Client: The target is the phosphocarrier protein HPr from Planctomycetaceae.

Target sequence: MMEPRHIEMGDLHSCSEEVIVNLEHGLHLVPCSKIAELARSHECEIHIRKLDQVVDAKAVFDLMTLRADQGTHLIIEAEGPFAEQAVQQMRDLFENDFYVDRSRPS

Starting nanobody, numbered sequentially: EVQLLESGGGEVQPGGSLRLSCAASGFTLSDYLTSWYRQAPGKQREWVSTITRDGKTNYAESVKGRFTISRDNAKNTLYLQMSSLRAEDTAVYYCATYARPNPRNRFDYEFYWGQGTLVTVKP

Here is the predicted structure of the unmutated complex.
Amino acid sequence: MMEPRHIEMGDLHSCSEEVIVNLEHGLHLVPCSKIAELARSHECEIHIRKLDQVVDAKAVFDLMTLRADQGTHLIIEAEGPFAEQAVQQMRDLFENDFYVDRSRPS
Amino acid sequence: EVQLLESGGGEVQPGGSLRLSCAASGFTLSDYLTSWYRQAPGKQREWVSTITRDGKTNYAESVKGRFTISRDNAKNTLYLQMSSLRAEDTAVYYCATYARPNPRNRFDYEFYWGQGTLVTVKP
Repeated sequence: MMEPRHIEMGDLHSCSEEVIVNLEHGLHLVPCSKIAELARSHECEIHIRKLDQVVDAKAVFDLMTLRADQGTHLIIEAEGPFAEQAVQQMRDLFENDFYVDRSRPS
Repeated sequence: EVQLLESGGGEVQPGGSLRLSCAASGFTLSDYLTSWYRQAPGKQREWVSTITRDGKTNYAESVKGRFTISRDNAKNTLYLQMSSLRAEDTAVYYCATYARPNPRNRFDYEFYWGQGTLVTVKP
């Protein structure tokens, strides 16, 4: 086993959580706008990761570049003040499918 | 060590049924979002179904009503029950998830999937 890394997040508030895109049409402008609105309400830095791609969750058009289709697994990463609360609110947003009405196909 | 091991694939006639399994080790399945994907020859990998940590299920439109994802927490195993199989369901099926290879490192997510199990629906 090569050099195990034991990194402790001592003085910084950091949190990460896995979410999934459940929307039939993926992360299009509306859900990306809701993500950015929630992220901008928090002082901490918030990023979303898709495999090796990391984008600023406060930037709508950066979020669009993820091209996250239905079924895409993402990691929400937050650092700074109230990072755990920010991640929990992001998780709730994804788990409620961005509160988008899905009673009819679009 | 985190591992996902698919099984249960095989040949089946149109309209038939198969049950795929994905045995997980090195992590607790119910702590993560886990999905099935498939890849037909010459095509891009496509999402099939997901089960959430609290057991909510979602399906691709092409399989809705025919496939059922489920999880047995005691066996740490993900399942895909396939029925009404069609030729276009022929593919290698993979289970996949993010997981933490070291649970003490709460920020160290890595994405895993298994080697796959082949499902062939005869024309």

Consultant: All structures and binding changes here are computed predictions, not measurements.

Client: What does L33I+T97R do to the binder?

Consultant: Predicted binding is far weaker. In CDR1, L33 lies against target strand residues E18, V19 and I20, its backbone hydrogen bonding to E18, while T97 in CDR3 grazes target E18 and H73. The variant has no reliable pose, so either the branching of isoleucine or the bulk of arginine could be responsible.

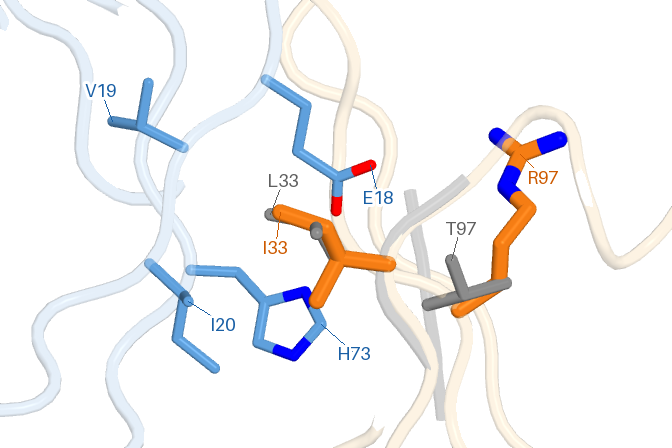
L33I+T97R on the earlier pose, with old side chains gray, new ones orange, and target E18, V19, I20 and H73 blue. Only one of the repeated predictions is pictured each time, with dashes for its possible hydrogen bonds; the text goes by what most predictions agree on, which may be fewer bonds.

Client: And L33G+Y98K?

Consultant: It is much less likely to bind, by the model, and cannot be placed confidently. Y98 in CDR3 normally covers target E18, H73, L74 and I75 and hydrogen bonds to the target's L51 backbone. Losing both that ring and the leucine probably strips away too much packing surface.

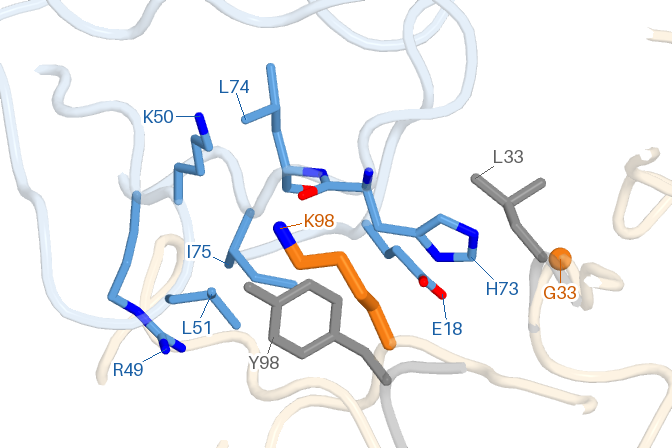
L33G+Y98K on the earlier pose, near target E18, L51, H73 and I75.

Client: How does S35L+K56W fare?

Consultant: The predicted effect is strongly negative. S35 in CDR1 hydrogen bonds to target H73, which a leucine side chain cannot do, whereas K56 in CDR2 only brushes target E95. That makes S35L the likelier cause, but there is no dependable pose to check.

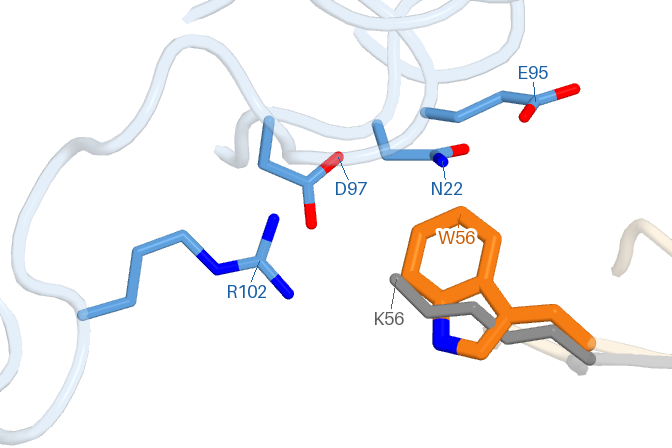
K56W on the earlier pose, near target N22, E95, D97 and R102.

Client: What about N58Q+Y98L?

Consultant: The modelled interface deteriorates sharply, leaving the pose uncertain. N58 in CDR2 rests on target loop residue N22. Glutamine lengthens that side chain, while leucine at 98 lacks tyrosine's ring and hydroxyl; either mutation could contribute.

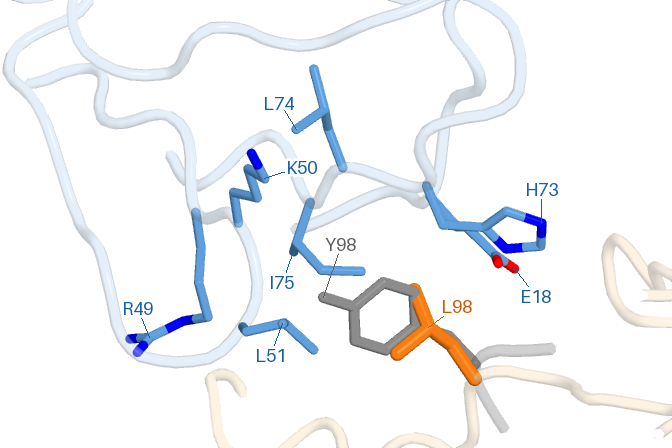
Y98L beside target E18, L51, H73 and I75.

Client: What happens with Y59M+Y98W?

Consultant: Predicted binding is much weaker, with no convincing pose. Y59 in CDR2 hardly reaches target Q70, so suspicion falls on position 98, where tryptophan stays aromatic but may be too large.

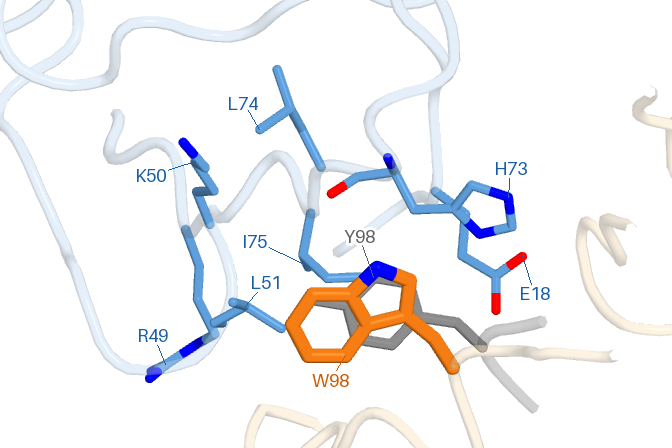
Y98W beside target E18, L51, H73 and I75.

Client: And Y98L+Y109W?

Consultant: The predicted effect is negative. L98 keeps target E18, H73 and I75 but loses L74 and the bond to L51, and binder F111 also leaves L51. In CDR3, Y109 packs only against target I75; W109 adds S16, E17 and E18, with a hydrogen bond to S16. Binder R53 and F107 gain contacts too, but the losses around position 98 seem to outweigh all this.

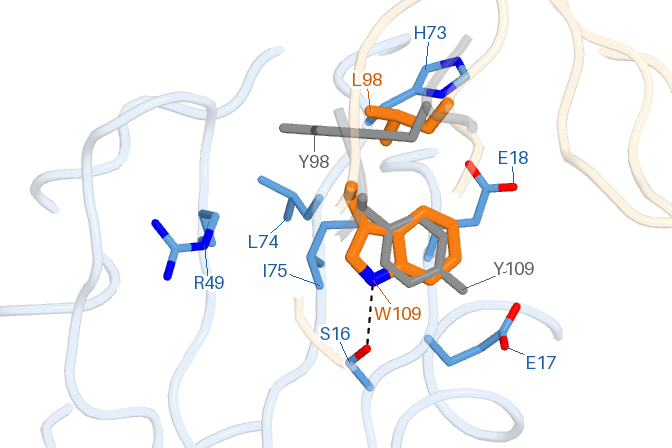
Y98L+Y109W with target S16, E17, E18, H73 and I75.

Client: What does Y109S do alone?

Consultant: It makes the nanobody less likely to bind, by the model. Packing against target I75 disappears, and a backbone hydrogen bond to target R49 appears. Serine is presumably too small to cover that hydrophobic strand residue.

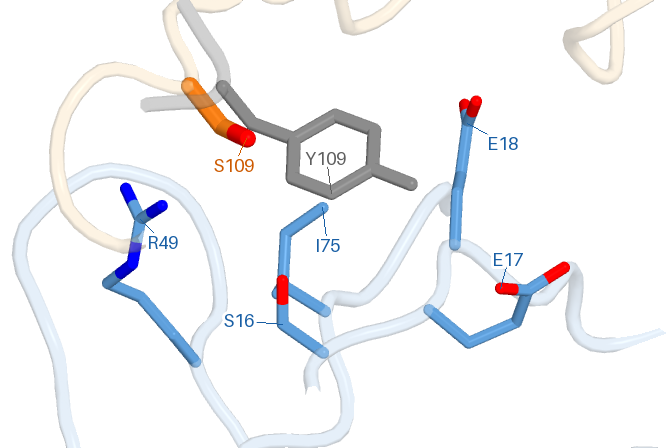
Y109S with target S16, R49 and I75.

Client: And F111Y?

Consultant: Predicted binding is far weaker, and no reliable pose remains. F111 in CDR3 nestles against target L51 and H73. Tyrosine adds only a hydroxyl, suggesting that this spot lacks the room or a partner for a polar group.

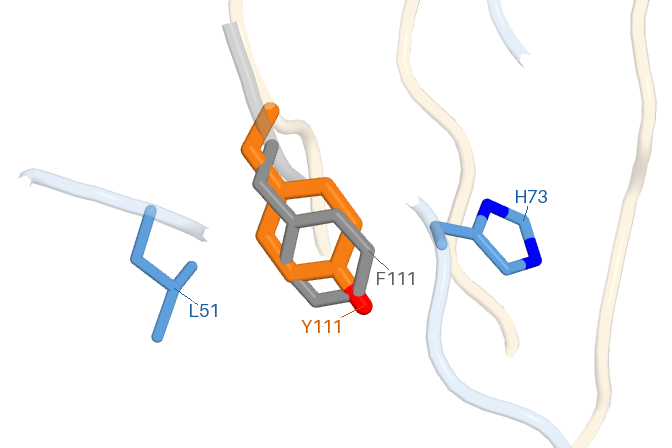
F111Y beside target L51 and H73.

Client: How about R53K+R106T?

Consultant: The modelled interface improves, and this replaces the start as the running best. In CDR2, K53 keeps the salt bridge to target E17, loses the bond to the E18 backbone, and here avoids the like charge of target R91. In CDR3, the compact T106 retains a backbone hydrogen bond to target S16 and adds packing against C15. Binder W47 also reaches target I20, and binder Y109 bonds to S16. Either mutation could supply the gain.

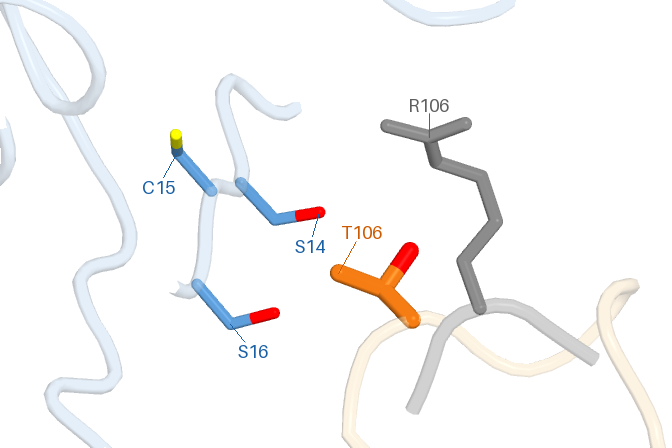
R106T with target S14, C15 and S16, the old binder overlaid on the new pose.

Client: What comes of D54N+D108N?

Consultant: Predicted binding is weaker than for the running best. Neither position, in CDR2 and CDR3 respectively, touches the target steadily before or after. Both lose a negative charge, but the contacts do not explain the result.

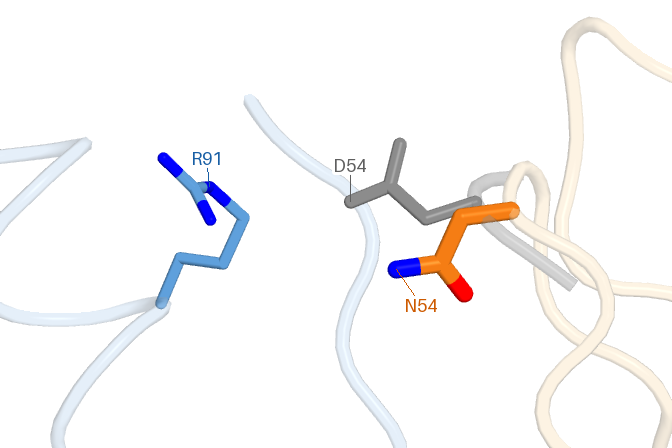
D54N with target R91.

Client: And Y32F+Y109W?

Consultant: The predicted effect is positive, so both mutations join the running best. W109 keeps tyrosine's contacts with target S16, R49 and I75, and its larger ring extends over E17 and E18. F32 in CDR1 loosens its contact with E18, and binder L33 takes over from W47 on target I20. Wider coverage of the strand is a plausible reason, though it is not isolated.

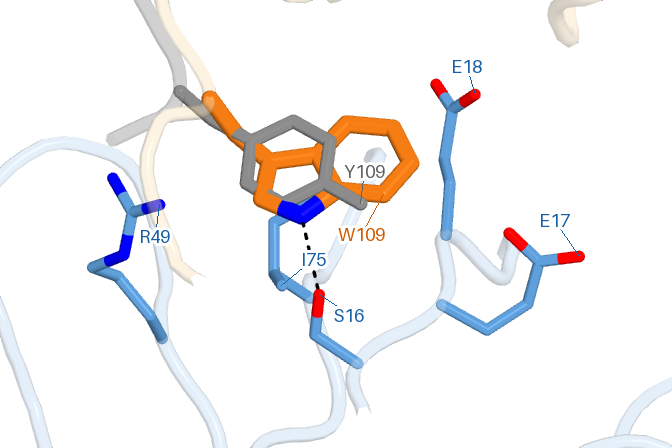
Y109W with target S16, E17, E18, R49 and I75.

Client: What about N58L?

Consultant: Predicted binding is stronger, making this the running best. Both side chains lie against target N22, so no new contact explains the gain. Leucine may simply fit more snugly or shed water more easily.

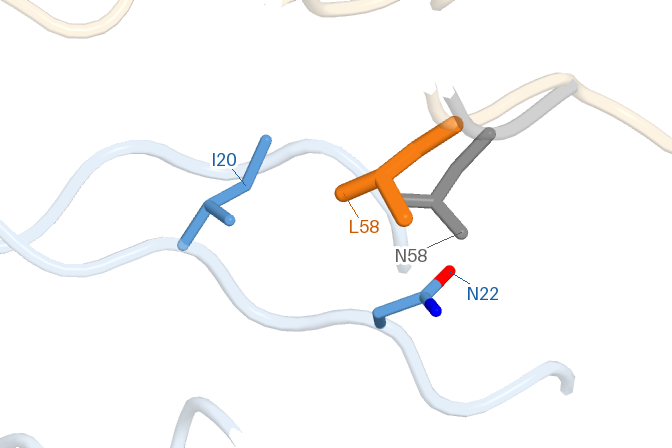
N58L beside target I20 and N22.

Client: How does Y98L+T106P compare?

Consultant: The modelled interface deteriorates. L98 still packs against target E18, H73 and I75 but loses the bond to L51. P106 keeps the backbone bond to target S16 while giving up threonine's hydrogen bond to S14 and contact with C15. Binder W109 also loses its bond to target R49. These missing hydrogen bonds may share the blame.

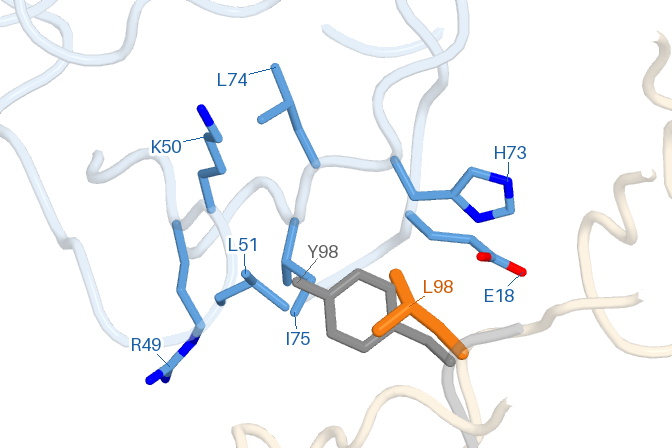
Y98L with target E18, L51, H73 and I75.

Client: And Y98K+W109Y?

Consultant: By the model, it is far less likely to bind, and its placement is uncertain. The ring over target S16 to E18 shrinks, and a flexible, charged chain replaces the ring against target H73 and I75. Both variants containing Y98K lose their pose, hinting that lysine suits this surface poorly despite nearby E18.

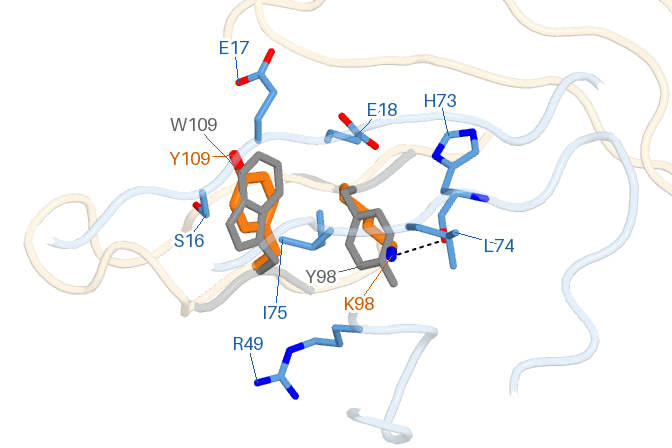
Y98K+W109Y with target S16, E18, H73 and I75.

Client: What does the reversal K53R do?

Consultant: Predicted binding is essentially unchanged, so K53 stays. Arginine adds a salt bridge and a backbone contact at target E18, while both residues pair with E17 and now sit near target R91. Either positive side chain seems sufficient, which suggests that R106T mattered more in the earlier pair.

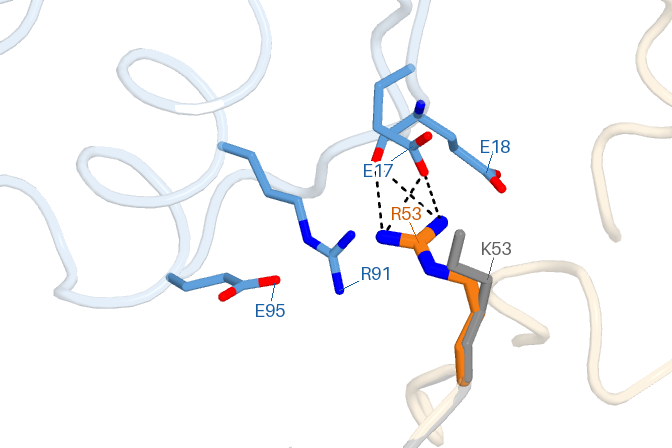
K53R with target E17, E18, R91 and E95.

Client: And L33Y+T34Y?

Consultant: The predicted effect is negative. Y33 preserves leucine's contacts with target E18, V19 and I20, and its CDR1 neighbor still only skims target H73. Binder S35 gains packing against H73, but binder D54 comes near the like-charged target E95. Repulsion or crowding might explain the decline.

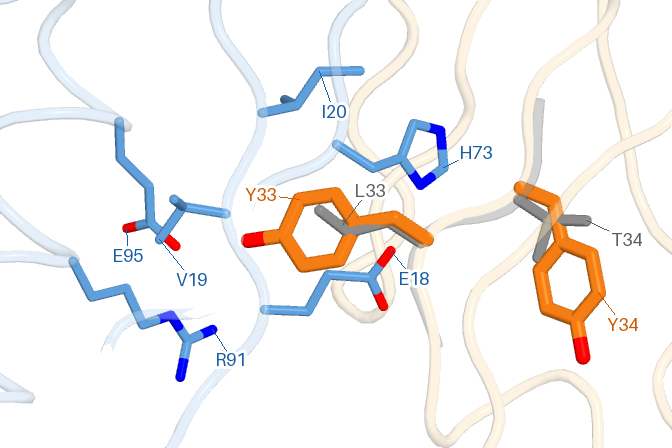
L33Y+T34Y with target E18, V19, I20, H73 and E95.

Client: What about F32Y+T52R?

Consultant: The predicted effect is about neutral, and the running best stands. Either ring at 32 just grazes target E18. In CDR2, R52 reaches target helix residue E95, where threonine has no steady contact, but forms no salt bridge. Unless the mutations cancel, both positions look tolerant.

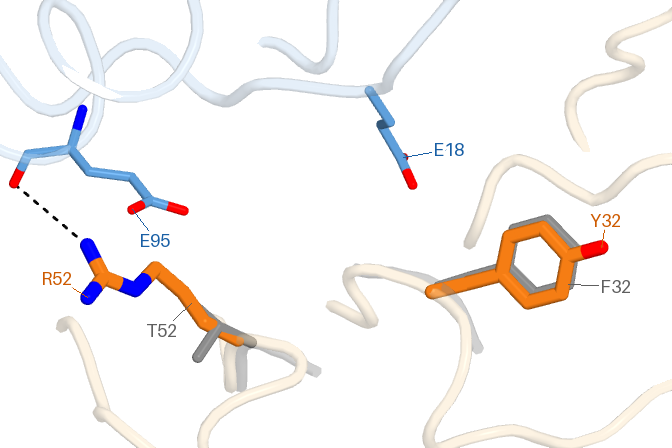
F32Y+T52R with target E18 and E95.

Client: And L33P?

Consultant: The modelled interface deteriorates severely. P33 still touches target E18 and I20 but loses V19 and the backbone hydrogen bond to E18. Proline has no amide hydrogen and constrains the chain, which probably disrupts pairing with the target strand.

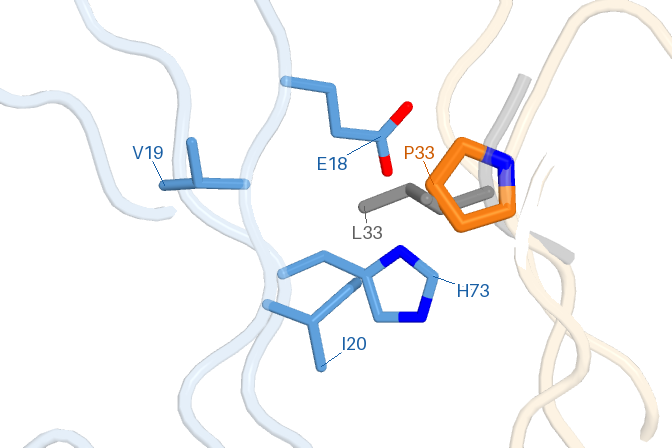
L33P with target E18, V19, I20 and H73.

Client: Which design is best overall?

Consultant: The one carrying Y32F+R53K+N58L+R106T+Y109W, whose predicted binding is far stronger than the start's.

Its sequence: EVQLLESGGGEVQPGGSLRLSCAASGFTLSDFLTSWYRQAPGKQREWVSTITKDGKTLYAESVKGRFTISRDNAKNTLYLQMSSLRAEDTAVYYCATYARPNPRNTFDWEFYWGQGTLVTVKP

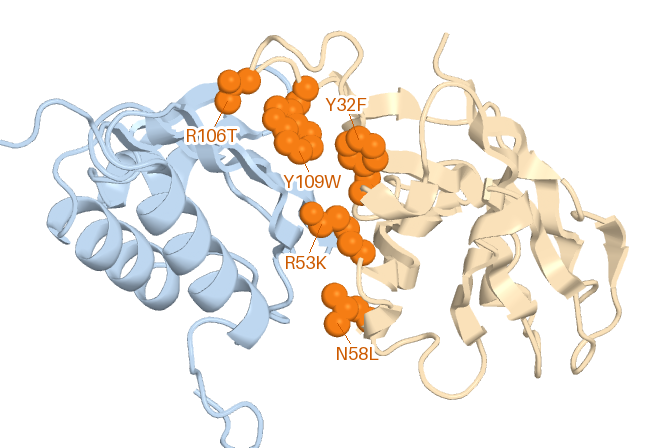
The final complex, with the target pale blue, the binder pale orange, and side chains that differ from the start as orange spheres.

Client: What does this target want from a binder?

Consultant: The predictions favor broad side chains covering its strands, anchored by backbone hydrogen bonds. That means L33 along target E18 to I20, Y98 over target H73 and I75 while bonding to the L51 backbone, F111 against L51 and H73, and tryptophan at 109 spanning target S16 to E18 and I75.

Around these, they favor leucine at 58 by target N22, probably threonine at 106 by target S14 to S16 and a small polar residue at 35 by H73, and either lysine or arginine at 53 facing target E17. Binder Y37, W47 and F107 also make contact, but no variant tests them.

The predictions argue against proline at 33, serine at 109 and an added hydroxyl at 111. They also disfavor neutralizing binder D54 and D108 together, and every variant that replaces Y98, although each of those carries a second mutation.